# Reading an antibody interface with an XRE-family helix-turn-helix domain

The target was the XRE-family helix-turn-helix domain of a DNA-binding transcriptional regulator from Bacillaceae, and the binder was an antibody Fv. All structures and binding effects here were computed, and only experiments could confirm them.

Target sequence: MNGTTVKAVRLYLGMTQREFADETGIGVSWLSQIENGRVEPSDRIRMAIAKIFEIDGEFIEVLERSKMLI

Starting design: VH: EVQLLESGGGLVQPGGSLRLSCAVSGITLSNFIMNWVRQAPGKGLEWIGIIFTDGTAHYATWAKGRFTISRDNSKNTVYLQMNSLRAEDTAVYYCARFNPGSSSSSYSYLWGQGTLVTVSS VL: DIQMTQSPSSVSASVGDRVTITCQSSPSSSLFELSWYQQKPGKAPKLLIYEDTNLQSGVPSRFSGSGSGTDFTLTISSLQPEDFATYYCGGFDYSTTIFTFGGGTKVEIK

The two are predicted to dock like this:
């Protein structure tokens, strides 16, 4: 999971960075750095997101369609 | 090839102020998080704070209000402003690049040589 | 801020000995990460272990990290002459963006 995927999960859930930070326990400043690609998420960060969101086929289809709209 | 070089240390009176510099070479500072850490003579390491690429800074609770971290990306330099200095602030001050939130990055763990600050009458 | 209680403060050991150093974080945090550092006199610290148990590239395999949650251990399986140094744990709390070092453990030749 990279920063682009982290942002995609947050947007799919319809959350602001602050809301997502509150739900995952990740500091807002760290979340911002991860999403802009400045910091690669650690295993701890990946696990924190995985606890609140299950990546499934529907998410992957939405993500792939969103890439094609650009 | 990548180097961090602290400067600006020296002797200062209690209650005085001092600004330390961390000159970064071999990389473009604007892409990197930087930390300040200190070590009193014969004592352990003490984290002061971190500055993010956007200039947002976070501090250890003991450092808030007296110490301010800033960056000037055009000069490839990070600063530590220290005010109301006390004898217990006597230490070697390091700038360091380490990203505890990033896994297996070869650029995540680099320390400068340190600069000595002595606070004495 | 999270506090790191490191023990022992010093250890006297011989080449070939197994050395164990512990760190305990308090209060606990569900989003916390521990690292281990080695420091020799007059030198900046060197990373040994990151994310609790992962060996940094170029660090000898005699070093290992174990533990999770609040209790962590650095082990040197067979002490070498170059391992006489001071060792620090460092804890990072992702939710507060606060990093804290342990008090250090000096490993001395005896």
């Amino acid at each position: 999971m990279n920063g682009t995927t982290v942002k995609a999960v947050r947007l799919y859930l319809g959350m602001t960075q602050r809301e997502f930070a509150d739900e995952t326990g990740i500091g807002v400043s760290w979340l911002s750095q991860i999403e802009n690609g400045r910091v690669e998420p650690s295993d701890r960060i990946r696990m924190a997101i995985a606890k609140i969101f299950e990546i499934d086929g529907e998410f992957i289809e939405v993500l792939e369609r969103s890439k094609m709209l650009i | 090839e990548v180097q961090l070089l602290e400067s600006g240390g020296g002797l200062v009176q209690p209650g005085g102020s001092l600004r330390l510099s961390c000159a970064v070479s071999g990389i473009t500072l604007s892409n990197f998080i930087m930390n300040w850490v200190r070590q009193a003579p014969g004592k352990g390491l003490e984290w002061i704070g971190i500055i993010f690429t956007d200039g947002t800074a976070h501090y250890a609770t003991w450092a808030k209000g007296r110490f301010t971290i800033s960056r000037d990306n055009s000069k490839n330099t990070v600063y530590l402003q220290m005010n109301s200095l006390r004898a217990e602030d006597t230490a070697v001050y390091y700038c360091a690049r380490f990203n505890p939130g990033s896994s297996s990055s070869s650029y995540s763990y680099l320390w400068g040589q340190g600069t000595l600050v002595t606070v004495s009458s | 801020d999270i506090q790191m209680t490191q023990s022992p403060s010093s250890v006297s050991a011989s080449v070939g000995d197994r050395v164990t150093i512990t760190c305990q974080s308090s209060p606990s945090s569900s989003l916390f990460e521990l690292s281990w550092y080695q420091q020799k006199p007059g030198k900046a610290p060197k990373l040994l272990i990151y994310e609790d148990t992962n060996l940094q590239s170029g660090v000898p395999s005699r070093f290992s990290g174990s533990g999770s949650g609040t209790d962590f251990t650095l082990t040197i399986s067979s002490l070498q002459p170059e391992d006489f140094a001071t060792y620090y744990c460092g804890g990072f709390d992702y939710s507060t963006t606060i990093f804290t070092f342990g008090g250090g453990t000096k490993v001395e030749i005896k």

Numbering is sequential along each chain. Binder residues carry VH or VL, and all others belong to the target.

The starting Fv surrounded Trp30, on a target helix, with VH Ile33, Ile50 and Phe52 and VL Phe92, Tyr94 and Thr97. VH Asn31 and Thr53 reached Arg38 in a nearby loop, while VL Asp52 formed a salt bridge with Arg44 on another helix. Each round modified the best design so far, called the template.

## Round 1: VH P100R

VH Pro100, in CDR-H3, had no stable target contact. With arginine there, predicted affinity was higher, and the variant became the template.

VH Arg100 packed against Glu40 and made a backbone-to-backbone hydrogen bond with it. VH Ser102 gained a hydrogen bond to the Gly37 backbone, and VH Ile33 shifted from Trp30 to Gln33. Proline lacks an amide hydrogen and restricts the backbone, so replacing it probably helped the two loops pair.

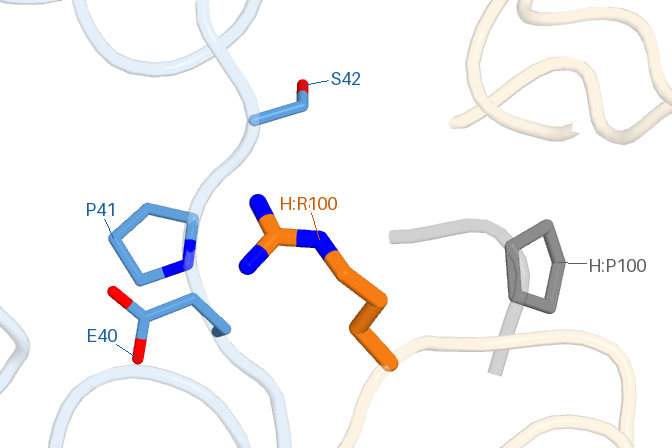
VH P100R near Glu40, Pro41 and Ser42, with the old binder overlaid on the new pose (old side chain gray, new orange, target residues blue). Dashes in these pictures mark polar contacts in a single prediction; the text counts only contacts that most of the models share.

## Round 2: VH F52L and VL E33D

VH Phe52, in CDR-H2, lay against Ser29, Trp30 and Gln33. VL Glu33, in CDR-L1, hydrogen-bonded to Ser42 and leaned on Arg44. Predicted affinity rose, and both substitutions were carried forward.

Leucine kept the same partners, while the shorter aspartate retained the Ser42 bond and formed a salt bridge with Arg44. VH His58 gained a hydrogen bond to Ser29, and VH Ile33 returned to Trp30 as VH Ile50 drew away. Better charge pairing may have helped, but neither substitution was tested alone.

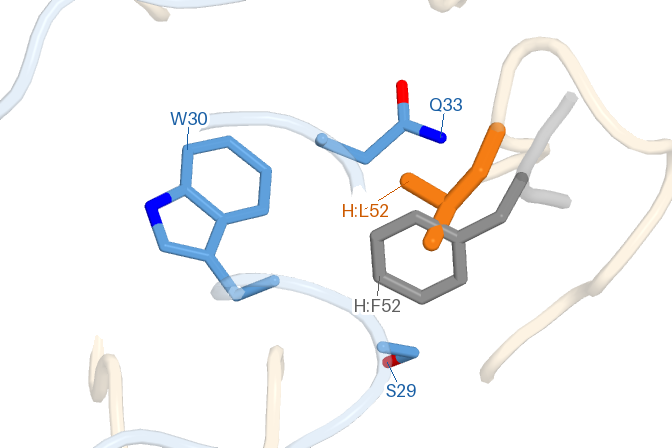
VH F52L beside Ser29, Trp30 and Gln33.

## Round 3: VH N31S and VL F92Y

VH Asn31, in CDR-H1, only grazed Arg38 in this template, and VL Phe92, in CDR-L3, rested on Trp30. The pair gave far lower predicted affinity and was dropped.

No reliable pose emerged. An added hydroxyl might fit poorly beside Trp30, or serine might fall short of Arg38, but the effects could not be separated.

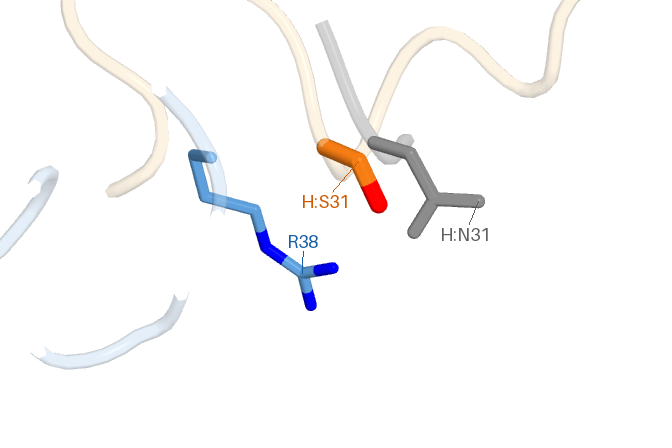
VH N31S near Arg38, overlaid on the template's pose.

## Round 4: VH N31Y and VL E51Y

VH Asn31 again began at the fringe of Arg38. VL Glu51, in CDR-L2, lay against Ser42, close to the similarly charged Asp43. Predicted affinity fell sharply, so the template stayed.

The variant could not be placed with confidence. Either bulky ring may have crowded its site.

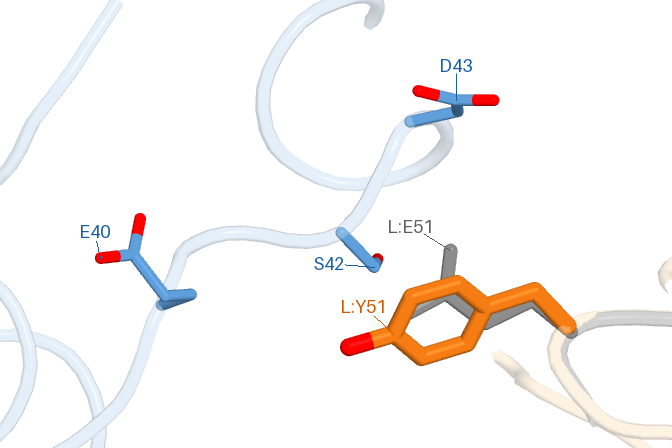
VL E51Y near Glu40, Ser42 and Asp43, overlaid on the template's pose.

## Round 5: VH D54S

VH Asp54, in CDR-H2, made only glancing contact with Gln33. Serine left predicted affinity much lower and was not kept.

There was no dependable pose, and so marginal a contact did not explain the loss.

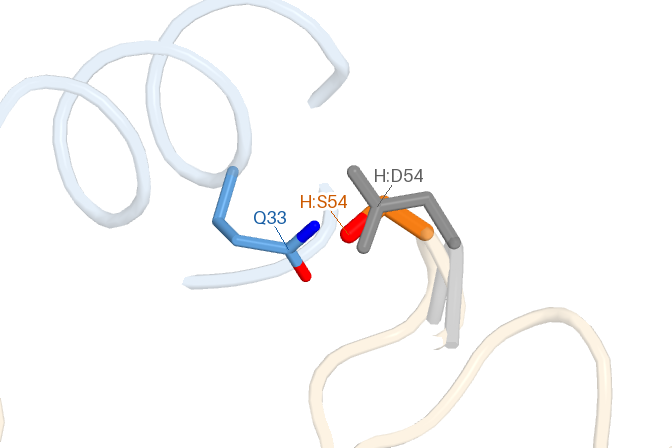
VH D54S near Gln33, overlaid on the template's pose.

## Round 6: VL D33L

VL Asp33 held the hydrogen bond to Ser42 and a salt bridge with Arg44. Much lower predicted affinity ruled out the leucine variant.

Its pose was uncertain. Leucine is close to aspartate in size but can make neither interaction, which suggested that this site needed the carboxylate.

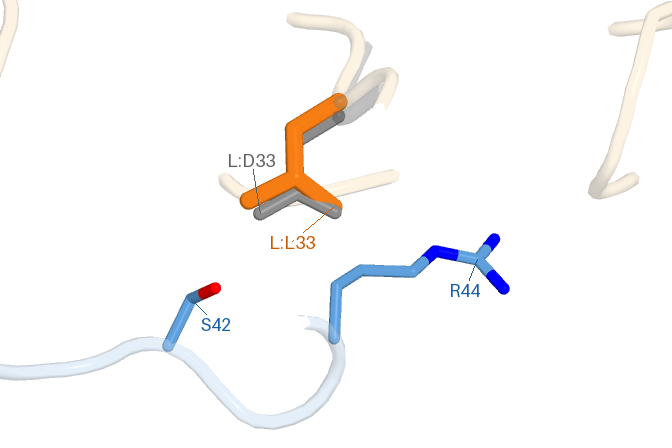
VL D33L beside Ser42 and Arg44.

## Round 7: VH L52D and VH N99Y

VH Leu52 covered Ser29, Trp30 and Gln33, and VH Asn99, in CDR-H3, also touched Trp30. Predicted affinity was far lower, and both substitutions were discarded.

The Fv adopted a different pose. VH Asp52 formed salt bridges with Lys7 and Arg10, while VH Tyr99 met Gly14 and Met15. Added charge or bulk beside Trp30 probably disrupted the original fit, and salt bridges elsewhere did not compensate.

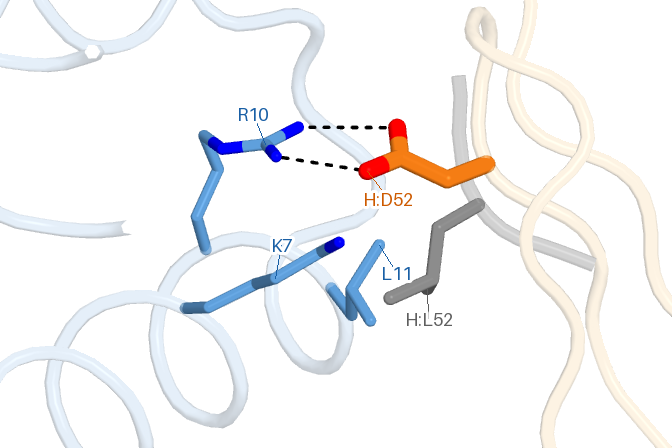
VH L52D near Lys7, Arg10 and Leu11, with the old binder overlaid on the new pose.

## Round 8: VH S102R and VL L31R

VH Ser102 hydrogen-bonded to the Gly37 backbone. VL Leu31, in CDR-L1, nestled against Gly25, Ile26 and Arg44. The arginines brought a steep drop in predicted affinity and were not retained.

No convincing pose was found. Each placed a long, positive side chain near a target arginine, Arg38 or Arg44, so repulsion or crowding at either site was plausible.

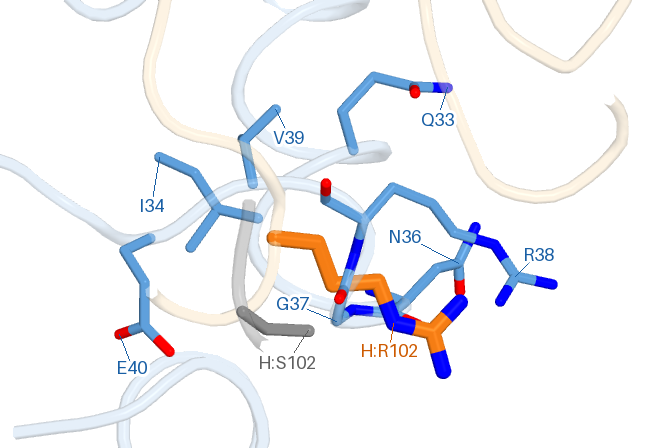
VH S102R near Gln33, Ile34 and the stretch from Asn36 to Glu40, overlaid on the template's pose.

## Round 9: VL F92M

VL Phe92 packed against Trp30. With methionine, predicted affinity was much lower, and the template was unchanged.

VL Met92 made no lasting target contact, and VH Leu52 also lost Trp30. Hydrophobicity alone seemed insufficient: the phenyl ring's shape may have held Trp30 in place for both chains.

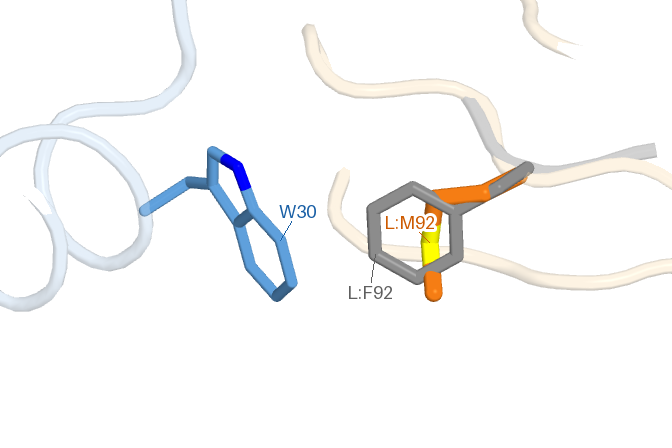
VL F92M near Trp30.

## Round 10: VL N54K

VL Asn54, in CDR-L2, had no consistent target partner. Lysine gave higher predicted affinity and joined the template.

VL Lys54 formed a salt bridge with Asp43, and VL Glu51 gained a hydrogen bond to the Asp43 backbone. The long, positive side chain probably also eased repulsion between those neighboring acids.

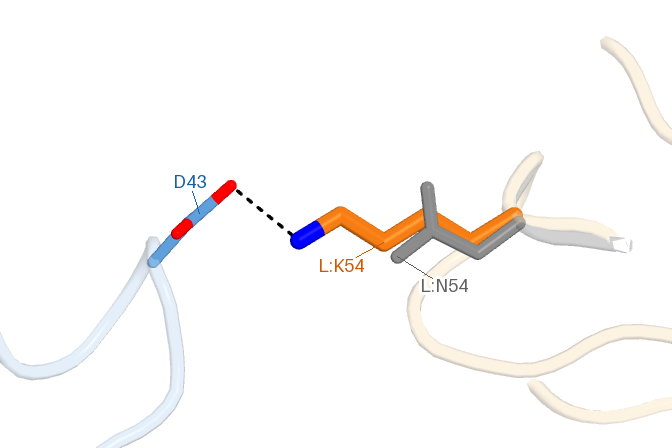
VL N54K beside Asp43.

## Round 11: VL F92W

Tryptophan replaced VL Phe92, the ring resting on Trp30. Predicted affinity was lower, so phenylalanine stayed.

VL Trp92 held no stable contact, VH Leu52 lost Trp30, and VL Tyr94 lost a hydrogen bond to Ser42. Together with the methionine result, this suggested a site fitted to phenylalanine, where even another aromatic disturbed its neighbors.

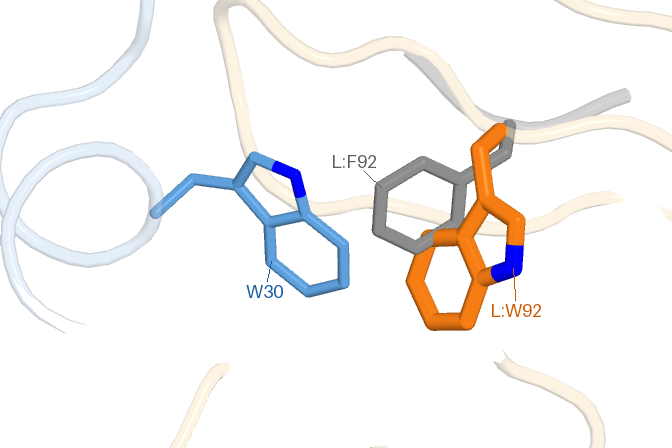
VL F92W near Trp30.

## Round 12: VH N31D

In the current template, VH Asn31 hydrogen-bonded to Arg38. Aspartate left predicted affinity about the same and was not adopted.

It formed a salt bridge with Arg38. The cost of stripping water from a charge may have offset the added attraction.

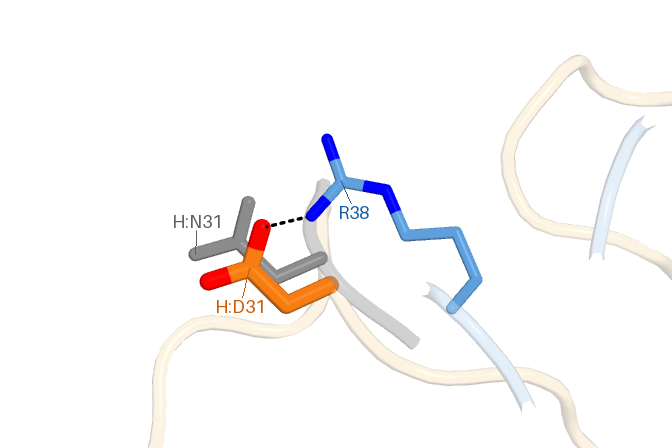
VH N31D beside Arg38.

## Round 13: VH S105G

VH Ser105, in CDR-H3, did not steadily touch the target. Predicted affinity hardly moved with glycine, and the template stood.

Glycine had no partner either, although the VH Ser103 backbone gained a hydrogen bond to Glu40. Extra loop flexibility may have cancelled that benefit.

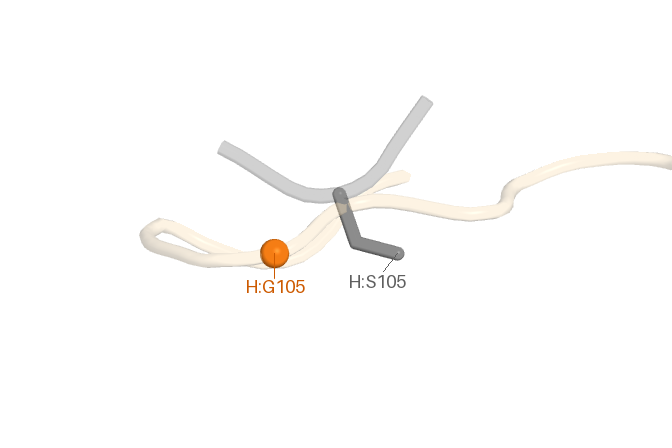
VH S105G, with no target residue close enough to draw.

## Round 14: VH T56V

VH Thr56, in CDR-H2, just brushed Ser29. The valine variant had similar predicted affinity and was set aside.

Valine has nearly the same shape and touched Ser29 just as lightly, so the hydroxyl apparently contributed little.

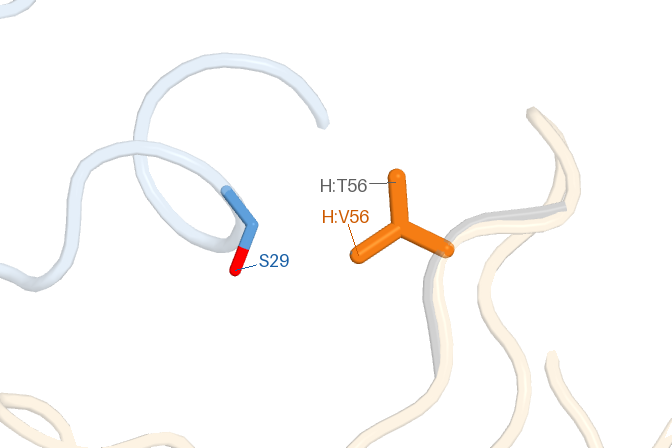
VH T56V near Ser29.

## Round 15: VL T97E

VL Thr97, in CDR-L3, lay against Trp30. Predicted affinity was essentially unchanged with glutamate, so threonine remained.

VL Glu97 packed on Ser29 and Trp30 and hydrogen-bonded to Ser29 and the Trp30 backbone, while VH Arg100 regained packing on Glu40. Partly burying a charge may have cost what these contacts supplied.

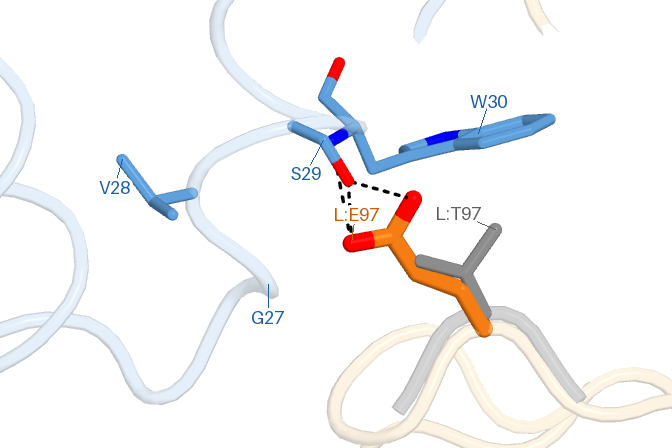
VL T97E beside Gly27, Val28, Ser29 and Trp30.

## Round 16: VH I50V

VH Ile50, in CDR-H2, by now only skimmed Trp30. Shortening it to valine lowered predicted affinity, and isoleucine was retained.

Valine lost that contact, and VL Tyr94 stopped packing on Ser42. The missing carbon had perhaps supported the residues around Trp30.

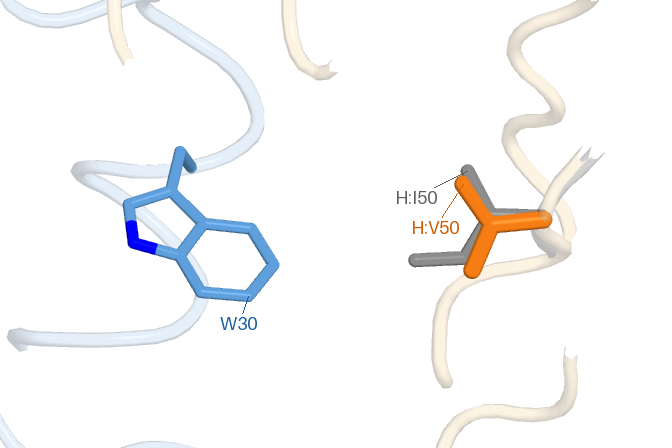
VH I50V near Trp30.

## Round 17: VL Y94H

VL Tyr94, in CDR-L3, paired its backbone with that of Gly27, packed on Trp30, Ser42 and Ile45, and hydrogen-bonded to Ser42. Predicted affinity was lower with histidine, which was not kept.

Histidine preserved the Gly27, Trp30 and Ile45 contacts but lost Ser42 entirely. Tyrosine's longer reach and hydroxyl were the likely difference.

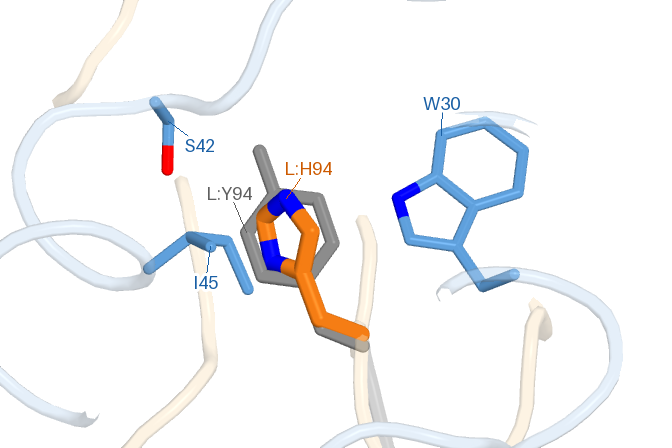
VL Y94H near Trp30, Ser42 and Ile45.

## Round 18: VL E51R

VL Glu51 touched Ser42 and hydrogen-bonded to the Asp43 backbone, despite lying near that residue's negative charge. Reversing the charge made predicted affinity far lower, and the template stayed.

No trustworthy pose resulted. Arginine might have complemented Asp43, but it removed a hydrogen-bond acceptor and added bulk and positive charge near Arg44 and VL Lys54, which probably mattered more.

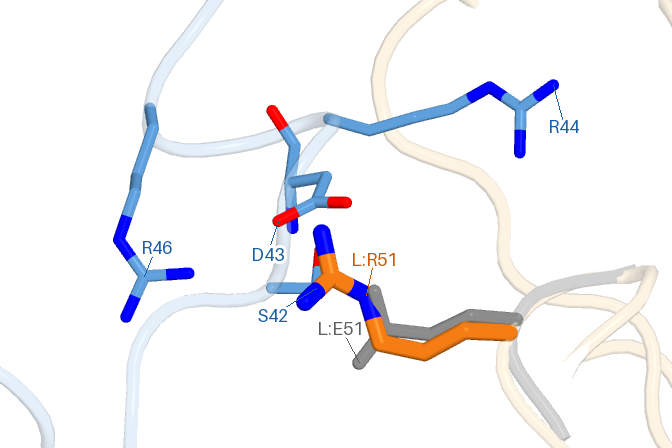
VL E51R near Ser42, Asp43, Arg44 and Arg46, overlaid on the template's pose.

## The final design

The best design came from round 10 and carried VH P100R, VH F52L, VL E33D and VL N54K. Its interface was confidently modelled, and its predicted affinity was far higher than at the start.

Final design: VH: EVQLLESGGGLVQPGGSLRLSCAVSGITLSNFIMNWVRQAPGKGLEWIGIILTDGTAHYATWAKGRFTISRDNSKNTVYLQMNSLRAEDTAVYYCARFNRGSSSSSYSYLWGQGTLVTVSS VL: DIQMTQSPSSVSASVGDRVTITCQSSPSSSLFDLSWYQQKPGKAPKLLIYEDTKLQSGVPSRFSGSGSGTDFTLTISSLQPEDFATYYCGGFDYSTTIFTFGGGTKVEIK

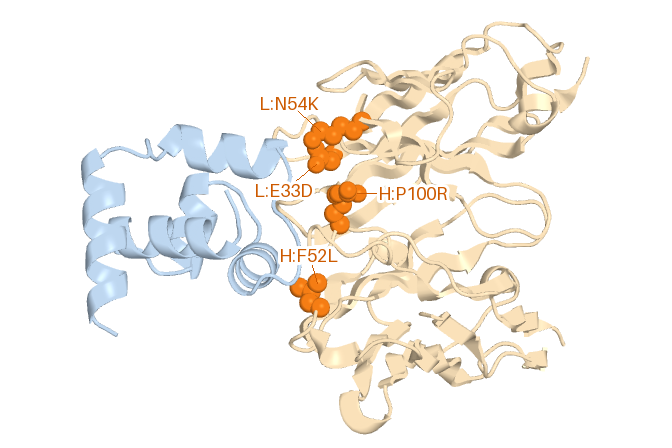
The final complex, with the target pale blue, the binder pale orange and the side chains that differ from the start as orange spheres.

## What this target asked of a binder

Around Trp30, the predictions favored closely fitted, largely hydrophobic side chains: phenylalanine at VL 92, leucine at VH 52, isoleucine at VH 50, and tyrosine at VL 94 to reach Ser42. Along Ser42, Asp43 and Arg44, they favored precisely placed charges, with aspartate at VL 33 and VL 52, glutamate at VL 51 and lysine at VL 54. The Glu40 loop suited backbone pairing with VH 100, where arginine outperformed proline, and Arg38 accepted either asparagine or aspartate at VH 31.

The predictions argued against reshaping VL Phe92, trimming VH Ile50 or VL Tyr94, and replacing the acids at VL 33, VL 51 and, for unclear reasons, VH 54. Added polar contacts did not always raise predicted affinity, and some side chains that scarcely touched the target still mattered.